# A minibinder against an ArsR family transcription regulator

The starting design was a helical minibinder of 79 residues that sat with its first and fourth helices against the target, a transcription regulator of the ArsR family. All structures and binding effects described here were predicted by computation, and none was measured.

Target sequence: MFNNSHELIGPRSKGENAQAETLSAAAEIFKALGDVTRLRILDVLERREMKVQEIAAALGMTQSAISHQLGTLRTLRIVKARREGRSTFYSIDDGHVKQLFDLCVEHVAHG

Starting binder: SAISRMQNDVHAYVRRHGPPSEAEARAVIKEIVREHRAAARRNPSPSGAILLIRGPEELEENLFIDFLDYAESGDWRLQ

Predicted structure:
Amino acid sequence: MFNNSHELIGPRSKGENAQAETLSAAAEIFKALGDVTRLRILDVLERREMKVQEIAAALGMTQSAISHQLGTLRTLRIVKARREGRSTFYSIDDGHVKQLFDLCVEHVAHG
Amino acid sequence: SAISRMQNDVHAYVRRHGPPSEAEARAVIKEIVREHRAAARRNPSPSGAILLIRGPEELEENLFIDFLDYAESGDWRLQ
């Protein structure tokens, strides 16, 4: 076994880069949730899964605008999509981001 | 954002060529994902980090759904 204290163990810069990437990704989640339109999408999806047309109608927005938002929210794993035949149904992802949204809304509404 | 720029490339392809077959769309999307992940490695950003943390297959499936929604909307004809 050679004594290579400068090179043997995983470099500290790798651990720091991975943490920096994780914090950067977390910042994107918070930025996404800091948008009222996106929060309105999450609010209607709390009740049931919906197609793009239904979300658009509920919010008084175009299907194109809603579809673009849903694509971003899907990539952030804030919402998920389920295909059934030719239809796509959206719902809130059951991950940690859903829990964060719920806690934030509860905090503002009650304290 | 890096996510929005990647989505826009899919939409731009559809506007320029019309909606391709699903097989052709998947091939184009695979290349778009590869290019945008490579760009994210060269020029780090918060939204670019999302593209690197997600696996390429997840991004491809997400963009394929974006493609289906865009093609179905008919908005590509208005450009």

Most of the interface followed the target helix running from Q63 to L76. On binder helix 1, I3 lay against target T72, T75 and L76, S4 hydrogen-bonded to H68, and Q7 reached across G71 to bond with T72 and the H68 backbone. Helix 3 covered a patch around target A25 and E28, and the following loop brought binder R54 to the backbone of target T75 and L76. Along helix 4, E58 formed a salt bridge with target R77, N62 and I65 met R74, and D69 bonded to Y90. Beyond that helix, binder D75 bonded to target S64.

## Helix 4 and its flanking loops

The first mutant combined R to L at position 54, I to Q at position 65 and L to T at position 68. The predicted outcome was a steep decline in binding, so the start remained the working design. Binder R54 had bonded to the target backbone, I65 had leaned on target R74, and L68 had grazed R83. The mutant could not be placed reliably, leaving no new contacts to interpret.

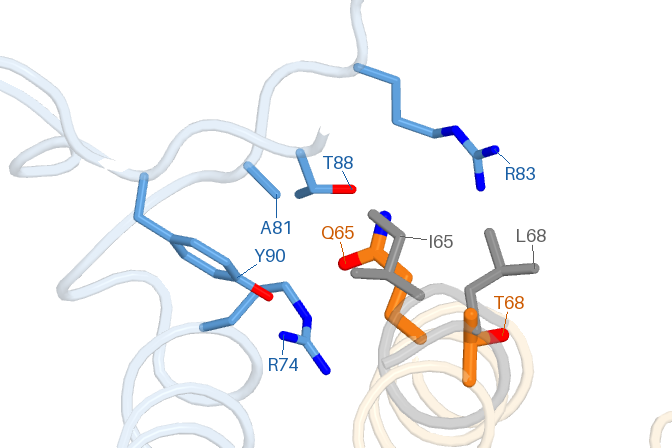
I to Q at position 65 and L to T at position 68 near target R74, R83 and Y90, with old side chains gray, new ones orange and target residues blue. Only one of the repeated predictions is pictured each time, with dashes for its possible hydrogen bonds; some don't hold up in repeat predictions, and the text doesn't count them.

With D to Q at position 69, the modelled association seemed to hold. The glutamine kept the hydrogen bond to target Y90, rested against its ring and also bonded to S67. A neutral polar group apparently served about as well as the acid, and D69 stayed.

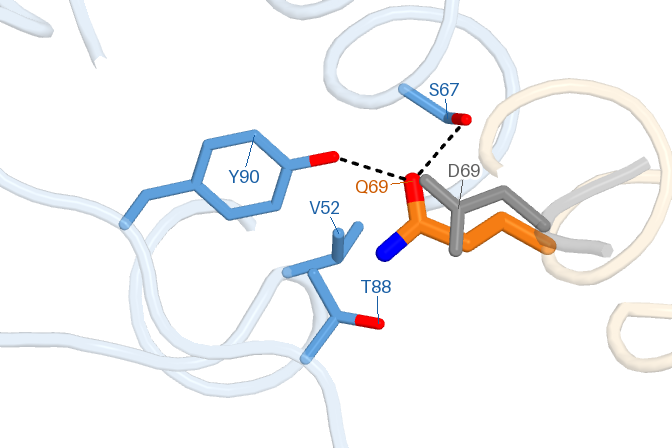
D to Q at position 69, among target V52, S67, T88 and Y90.

Once R to L at position 54, I to K at position 65 and D to E at position 75 were made, binding was predicted to be far poorer. The original residues had engaged both ends of the target helix, from S64 to L76. Again no trustworthy placement emerged, and the loss could not be assigned to any one substitution.

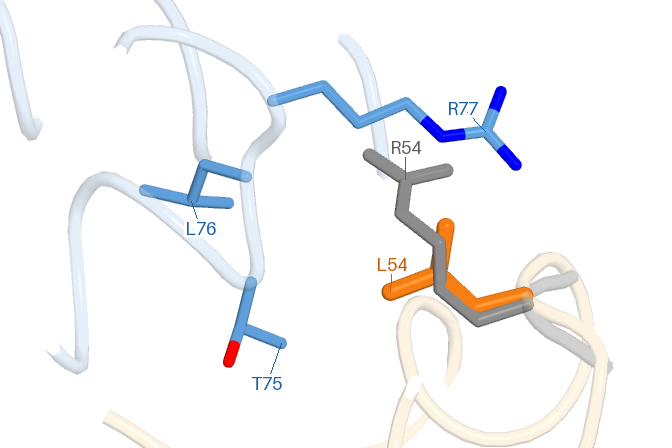
R to L at position 54, laid onto the earlier design's pose beside target T75, L76 and R77.

## Around target H68 and R74

Relative to the working design, H to Y at position 11 made a better predicted binder. The histidine on helix 1 had found no steady partner, whereas the tyrosine lay against target H68 and hydrogen-bonded to it, probably thanks to its longer reach. Binder Q7 also gained a bond to H68, although helix 3 lost some contact with target A25 and E28. Y11 was carried forward.

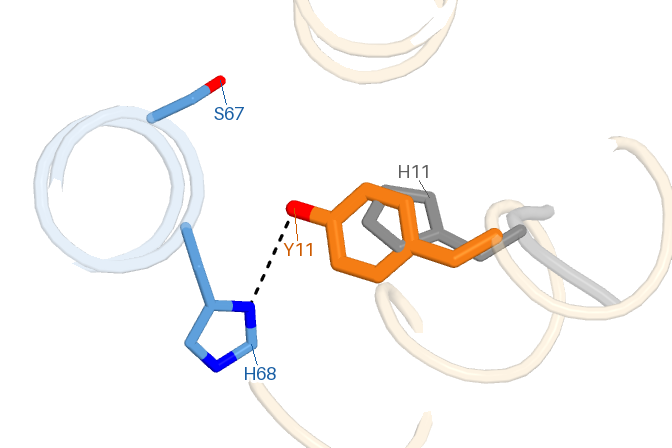
H to Y at position 11, next to target S67 and H68.

A mutant with R to V at position 54, N to T at position 62 and I to Q at position 65 was compared with this new working design, and its computed binding was much worse. Binder T62 and Q65 kept contact with target R74 and added bonds to T75 and T88, respectively. V54, however, only brushed target T75, giving up the arginine's backbone bonds, and binder I3 came off T72. Those losses may have outweighed the gains, though the substitutions were not tested separately.

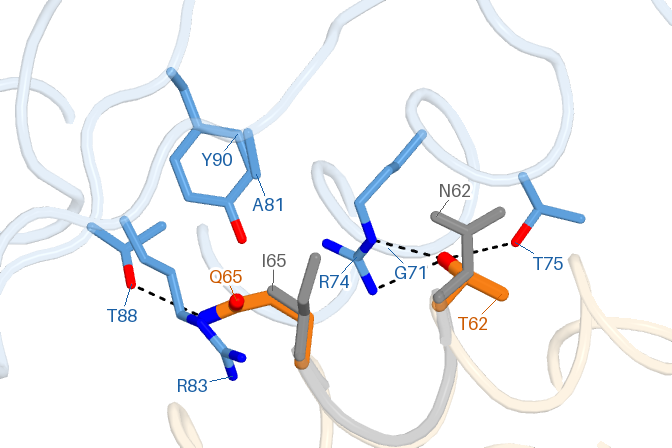
I to Q at position 65 and N to T at position 62, facing target R74, T75 and T88.

With N to H at position 43, the binder was expected to bind just as tightly. Neither side chain made lasting contact with the target from this loop, which probably explained the indifference. N43 was retained.

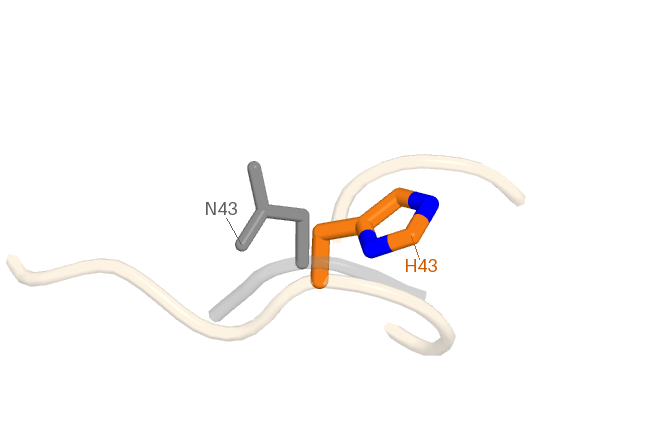
N to H at position 43, with no target residue near enough to draw.

The next substitution was S to H at position 4, and the predicted outcome was a decline. The serine's hydrogen bond to target H68 gave way to a ring that pressed against H68 and T72 and bonded to the latter. The ring may have been too bulky for this spot on helix 1, and it was not kept.

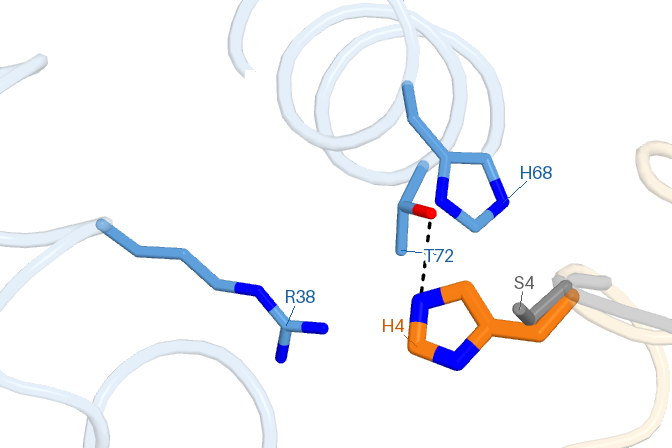
S to H at position 4, near target R38, H68 and T72.

## Target S64, S67 and the neighbouring strands

With D to R at position 69, the modelled association seemed to deteriorate sharply. In the working design the aspartate bonded to target T88 and Y90, but the arginine merely lay against V52. Binder S4 and Q7 also lost their bonds to target H68. Since glutamine had been tolerated, the likelier trouble was arginine's length or positive charge, more than removal of the acid.

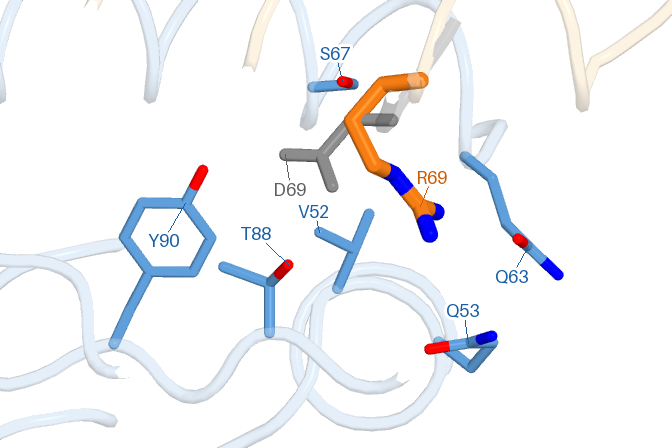
D to R at position 69, surrounded by target V52, S67, T88 and Y90.

When S to D at position 4, D to L at position 66 and D to E at position 75 were made together, binding was predicted to be far better. Binder D4 sat against target H68 and bonded to T72, while L66 exchanged a salt bridge with target R74 for packing against S67. E75, a methylene longer than the aspartate, kept hold of target S64 and reached the backbone of Q63 and S64. This was the start of the target helix, the kind of site where free amide groups suit a carboxylate.

Binder Q7 and N8 also gained hydrogen bonds, while Y11, R54 and N62 lost some. No substitution could be credited alone, and all three entered the working design.

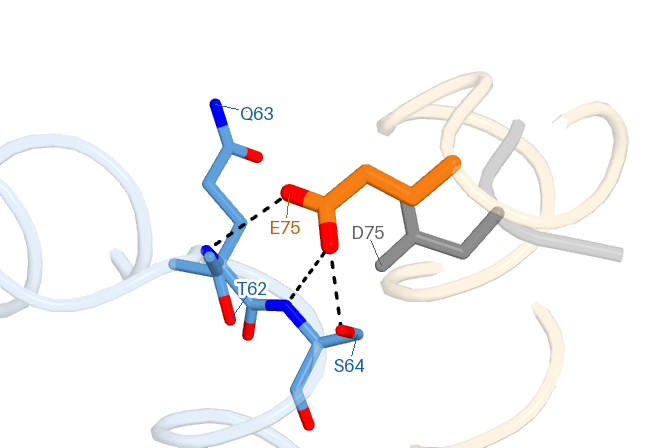
D to E at position 75, beside target T62, Q63 and S64.

The mutant with L to Y at position 68 was set against that design, and its predicted binding was worse. The leucine had scarcely reached target R83, whereas the tyrosine lay on R86 and hydrogen-bonded to it. Across the interface, binder D4 and Q7 lost bonds to target T72, suggesting that the new contact on helix 4 came at a cost to helix 1.

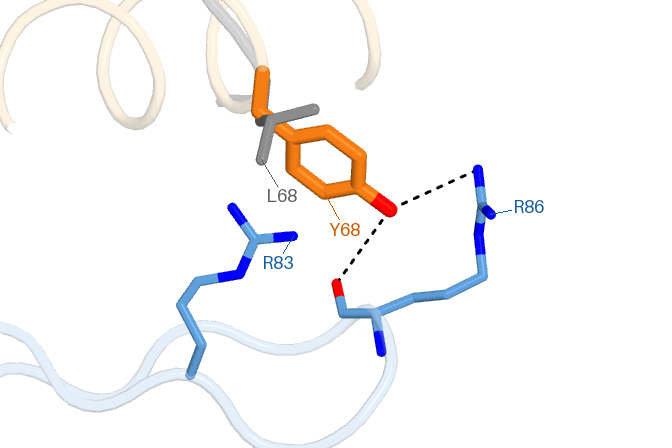
L to Y at position 68, near target R83 and R86.

With E to D at position 72, the binder was expected to hold on about as tightly. The glutamate on helix 4 had only skimmed target Q53, so little seemed to be lost when the shorter acid fell out of reach. E72 remained.

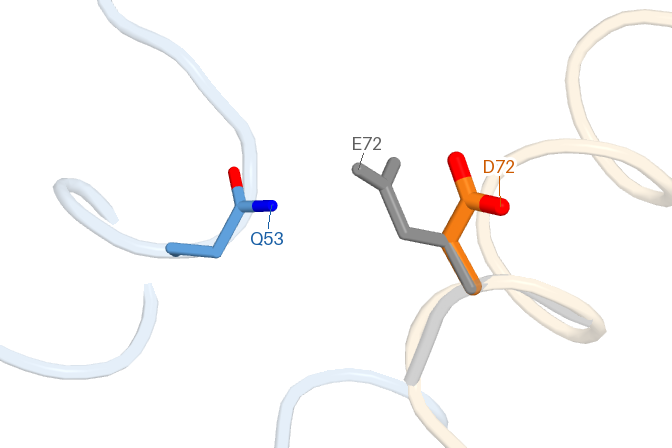
E to D at position 72, with target Q53 alongside.

Another mutant changed L to Y at position 66, and the computed result was weaker binding. The tyrosine kept the contact with target S67 and extended to H68. Helix 4 gained packing elsewhere, but binder D4 no longer rested on H68 and Q7 lost its bonds to target T72. The larger ring may have crowded the surface used by helix 1, and L66 stayed.

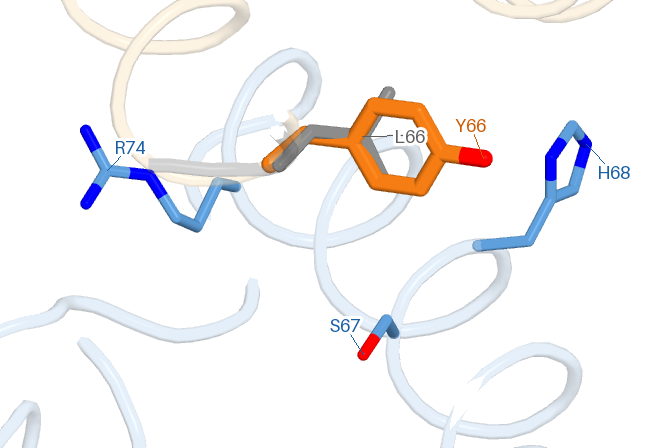
L to Y at position 66, opposite target S67, H68 and R74.

## Polar contacts along the target helix

With Q to H at position 7, the predicted association appeared to weaken greatly. The glutamine had bonded to both backbone and side chain of target H68 and T72. Histidine stayed over G71 but bonded to target T75 instead, and binder D4 and N8 lost their contacts too. A rigid ring probably could not reproduce the geometry of the flexible amide.

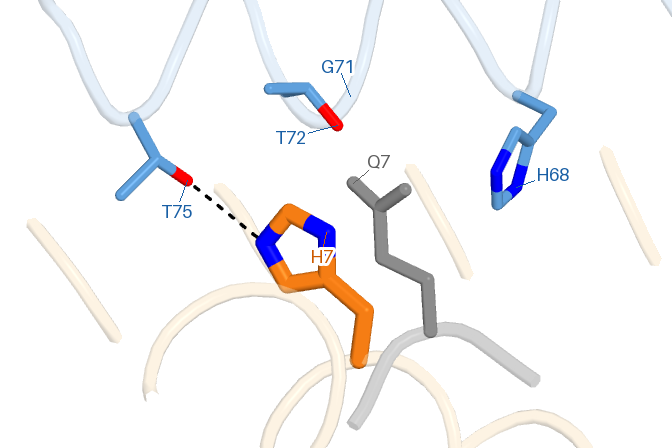
Q to H at position 7, over target H68, G71, T72 and T75.

After E to A at position 22, L to F at position 68 and E to T at position 75, binding was expected to be far poorer. On helix 2, A22 gave up a salt bridge with target R86, while F68 settled against R83 and R86. The short threonine lost the glutamate's bonds to target Q63 and S64. Either lost acid could have mattered, as could the aromatic ring at position 68.

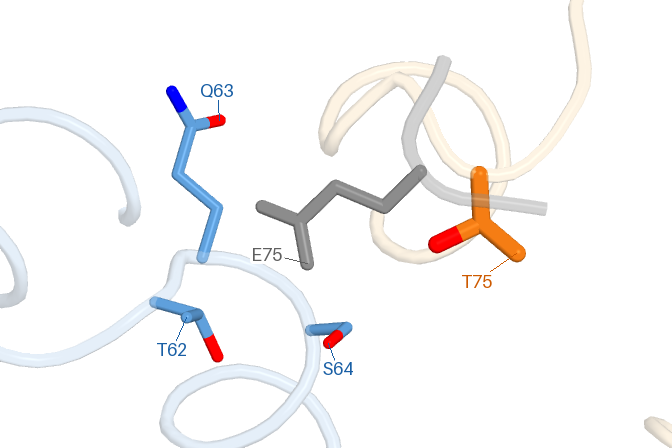
E to T at position 75, near target T62, Q63 and S64.

Relative to the working design, E to Y at position 58 gave a poorer predicted binder. The tyrosine on helix 4 lay along target R77 and bonded to the R74 backbone, but the salt bridge to R77 was gone and helix 1 lost contacts. The acid may have been especially useful because binder R54 put another positive charge close to R77.

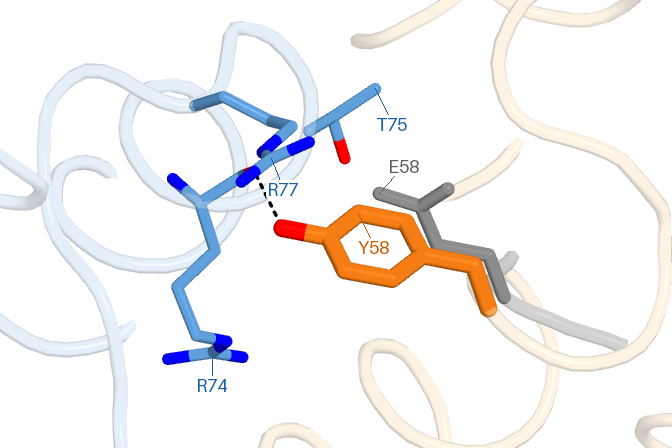
E to Y at position 58, beside target R74, T75 and R77.

A mutant carrying D to S at position 4, Y to L at position 11 and L to D at position 66 was assessed, and its modelled binding was much worse. Binder S4 and D66 recovered their earlier interactions with target H68 and R74. L11 made no steady contact, where the tyrosine had lain against target S64 and H68 and bonded to their backbone. That loss plausibly contributed, but it could not be separated from the two reversions.

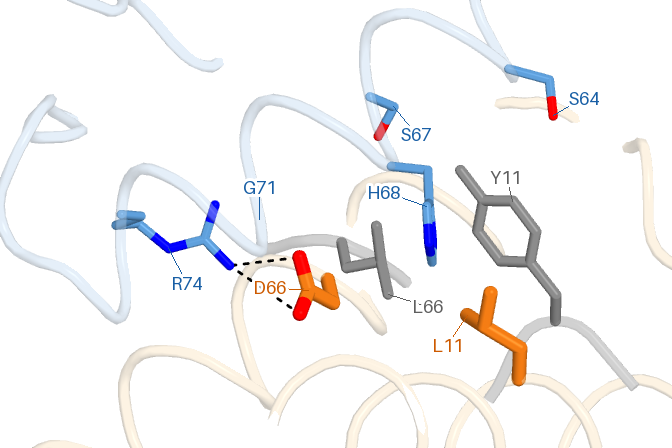
Y to L at position 11 and L to D at position 66, along target S64, S67, H68 and R74.

With L to I at position 59, I to V at position 65 and E to Y at position 75, the binder was expected to bind far less tightly. Position 59 still only grazed target T75, and V65 touched Y90 as well as R74. Y75 rested on target S64 without the glutamate's hydrogen bonds, and binder D4, Q7 and N8 lost bonds as well. These polar losses offered a likely explanation, though no substitution was isolated.

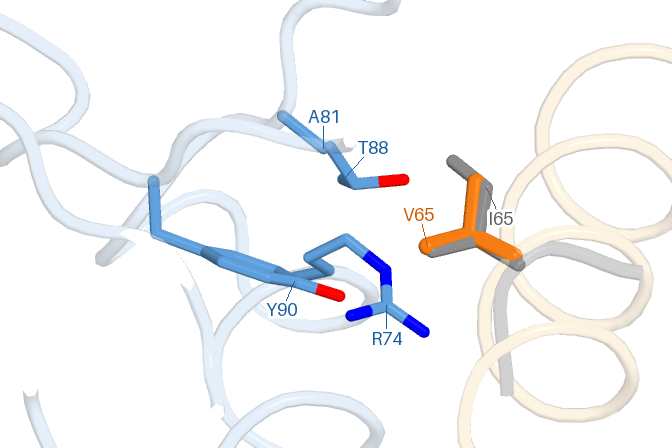
I to V at position 65, facing target R74, A81, T88 and Y90.

## The whole interface

The best design carried S to D at position 4, H to Y at position 11, D to L at position 66 and D to E at position 75. It was predicted to bind far better than the start, with a confidently modelled interface.

Final binder: SAIDRMQNDVYAYVRRHGPPSEAEARAVIKEIVREHRAAARRNPSPSGAILLIRGPEELEENLFILFLDYAESGEWRLQ

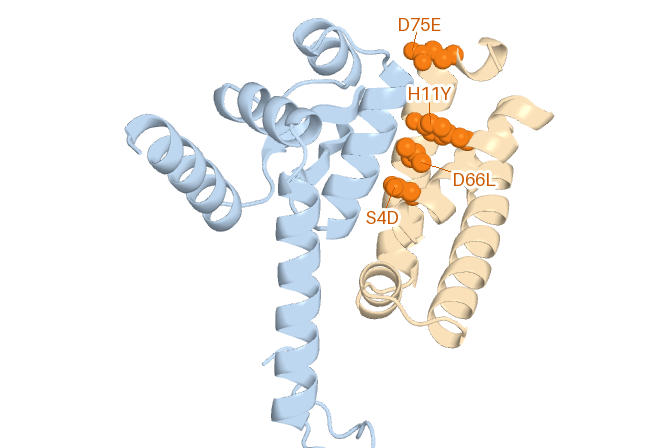
The final complex, with the target pale blue, the binder pale orange and side chains that differ from the start as orange spheres.

The predictions favored a binder that gripped the middle of the target helix and both its ends. In the middle, target H68 and T72 were best served by glutamine at binder position 7 and tyrosine at 11, each supported by a single substitution. Aspartate at 4 and leucine at 66 belonged to the best combination, while rings at those positions fared worse. At the start of the helix, glutamate at binder position 75 reached the Q63 and S64 backbone, although it was only ever tested alongside other changes. At the far end, the predictions favored an acid at 58 opposite target R77. Every mutant that replaced binder R54 or I65 fared far worse, again always in combination.

Binder position 69 accepted an acid or an amide that could bond to target Y90, but not arginine, and the modest changes at 43 and 72 made little difference. The thing to avoid was bulk that bought a local contact while disturbing helix 1: tyrosines at 58, 66 and 68 each found new partners, yet each lowered predicted binding.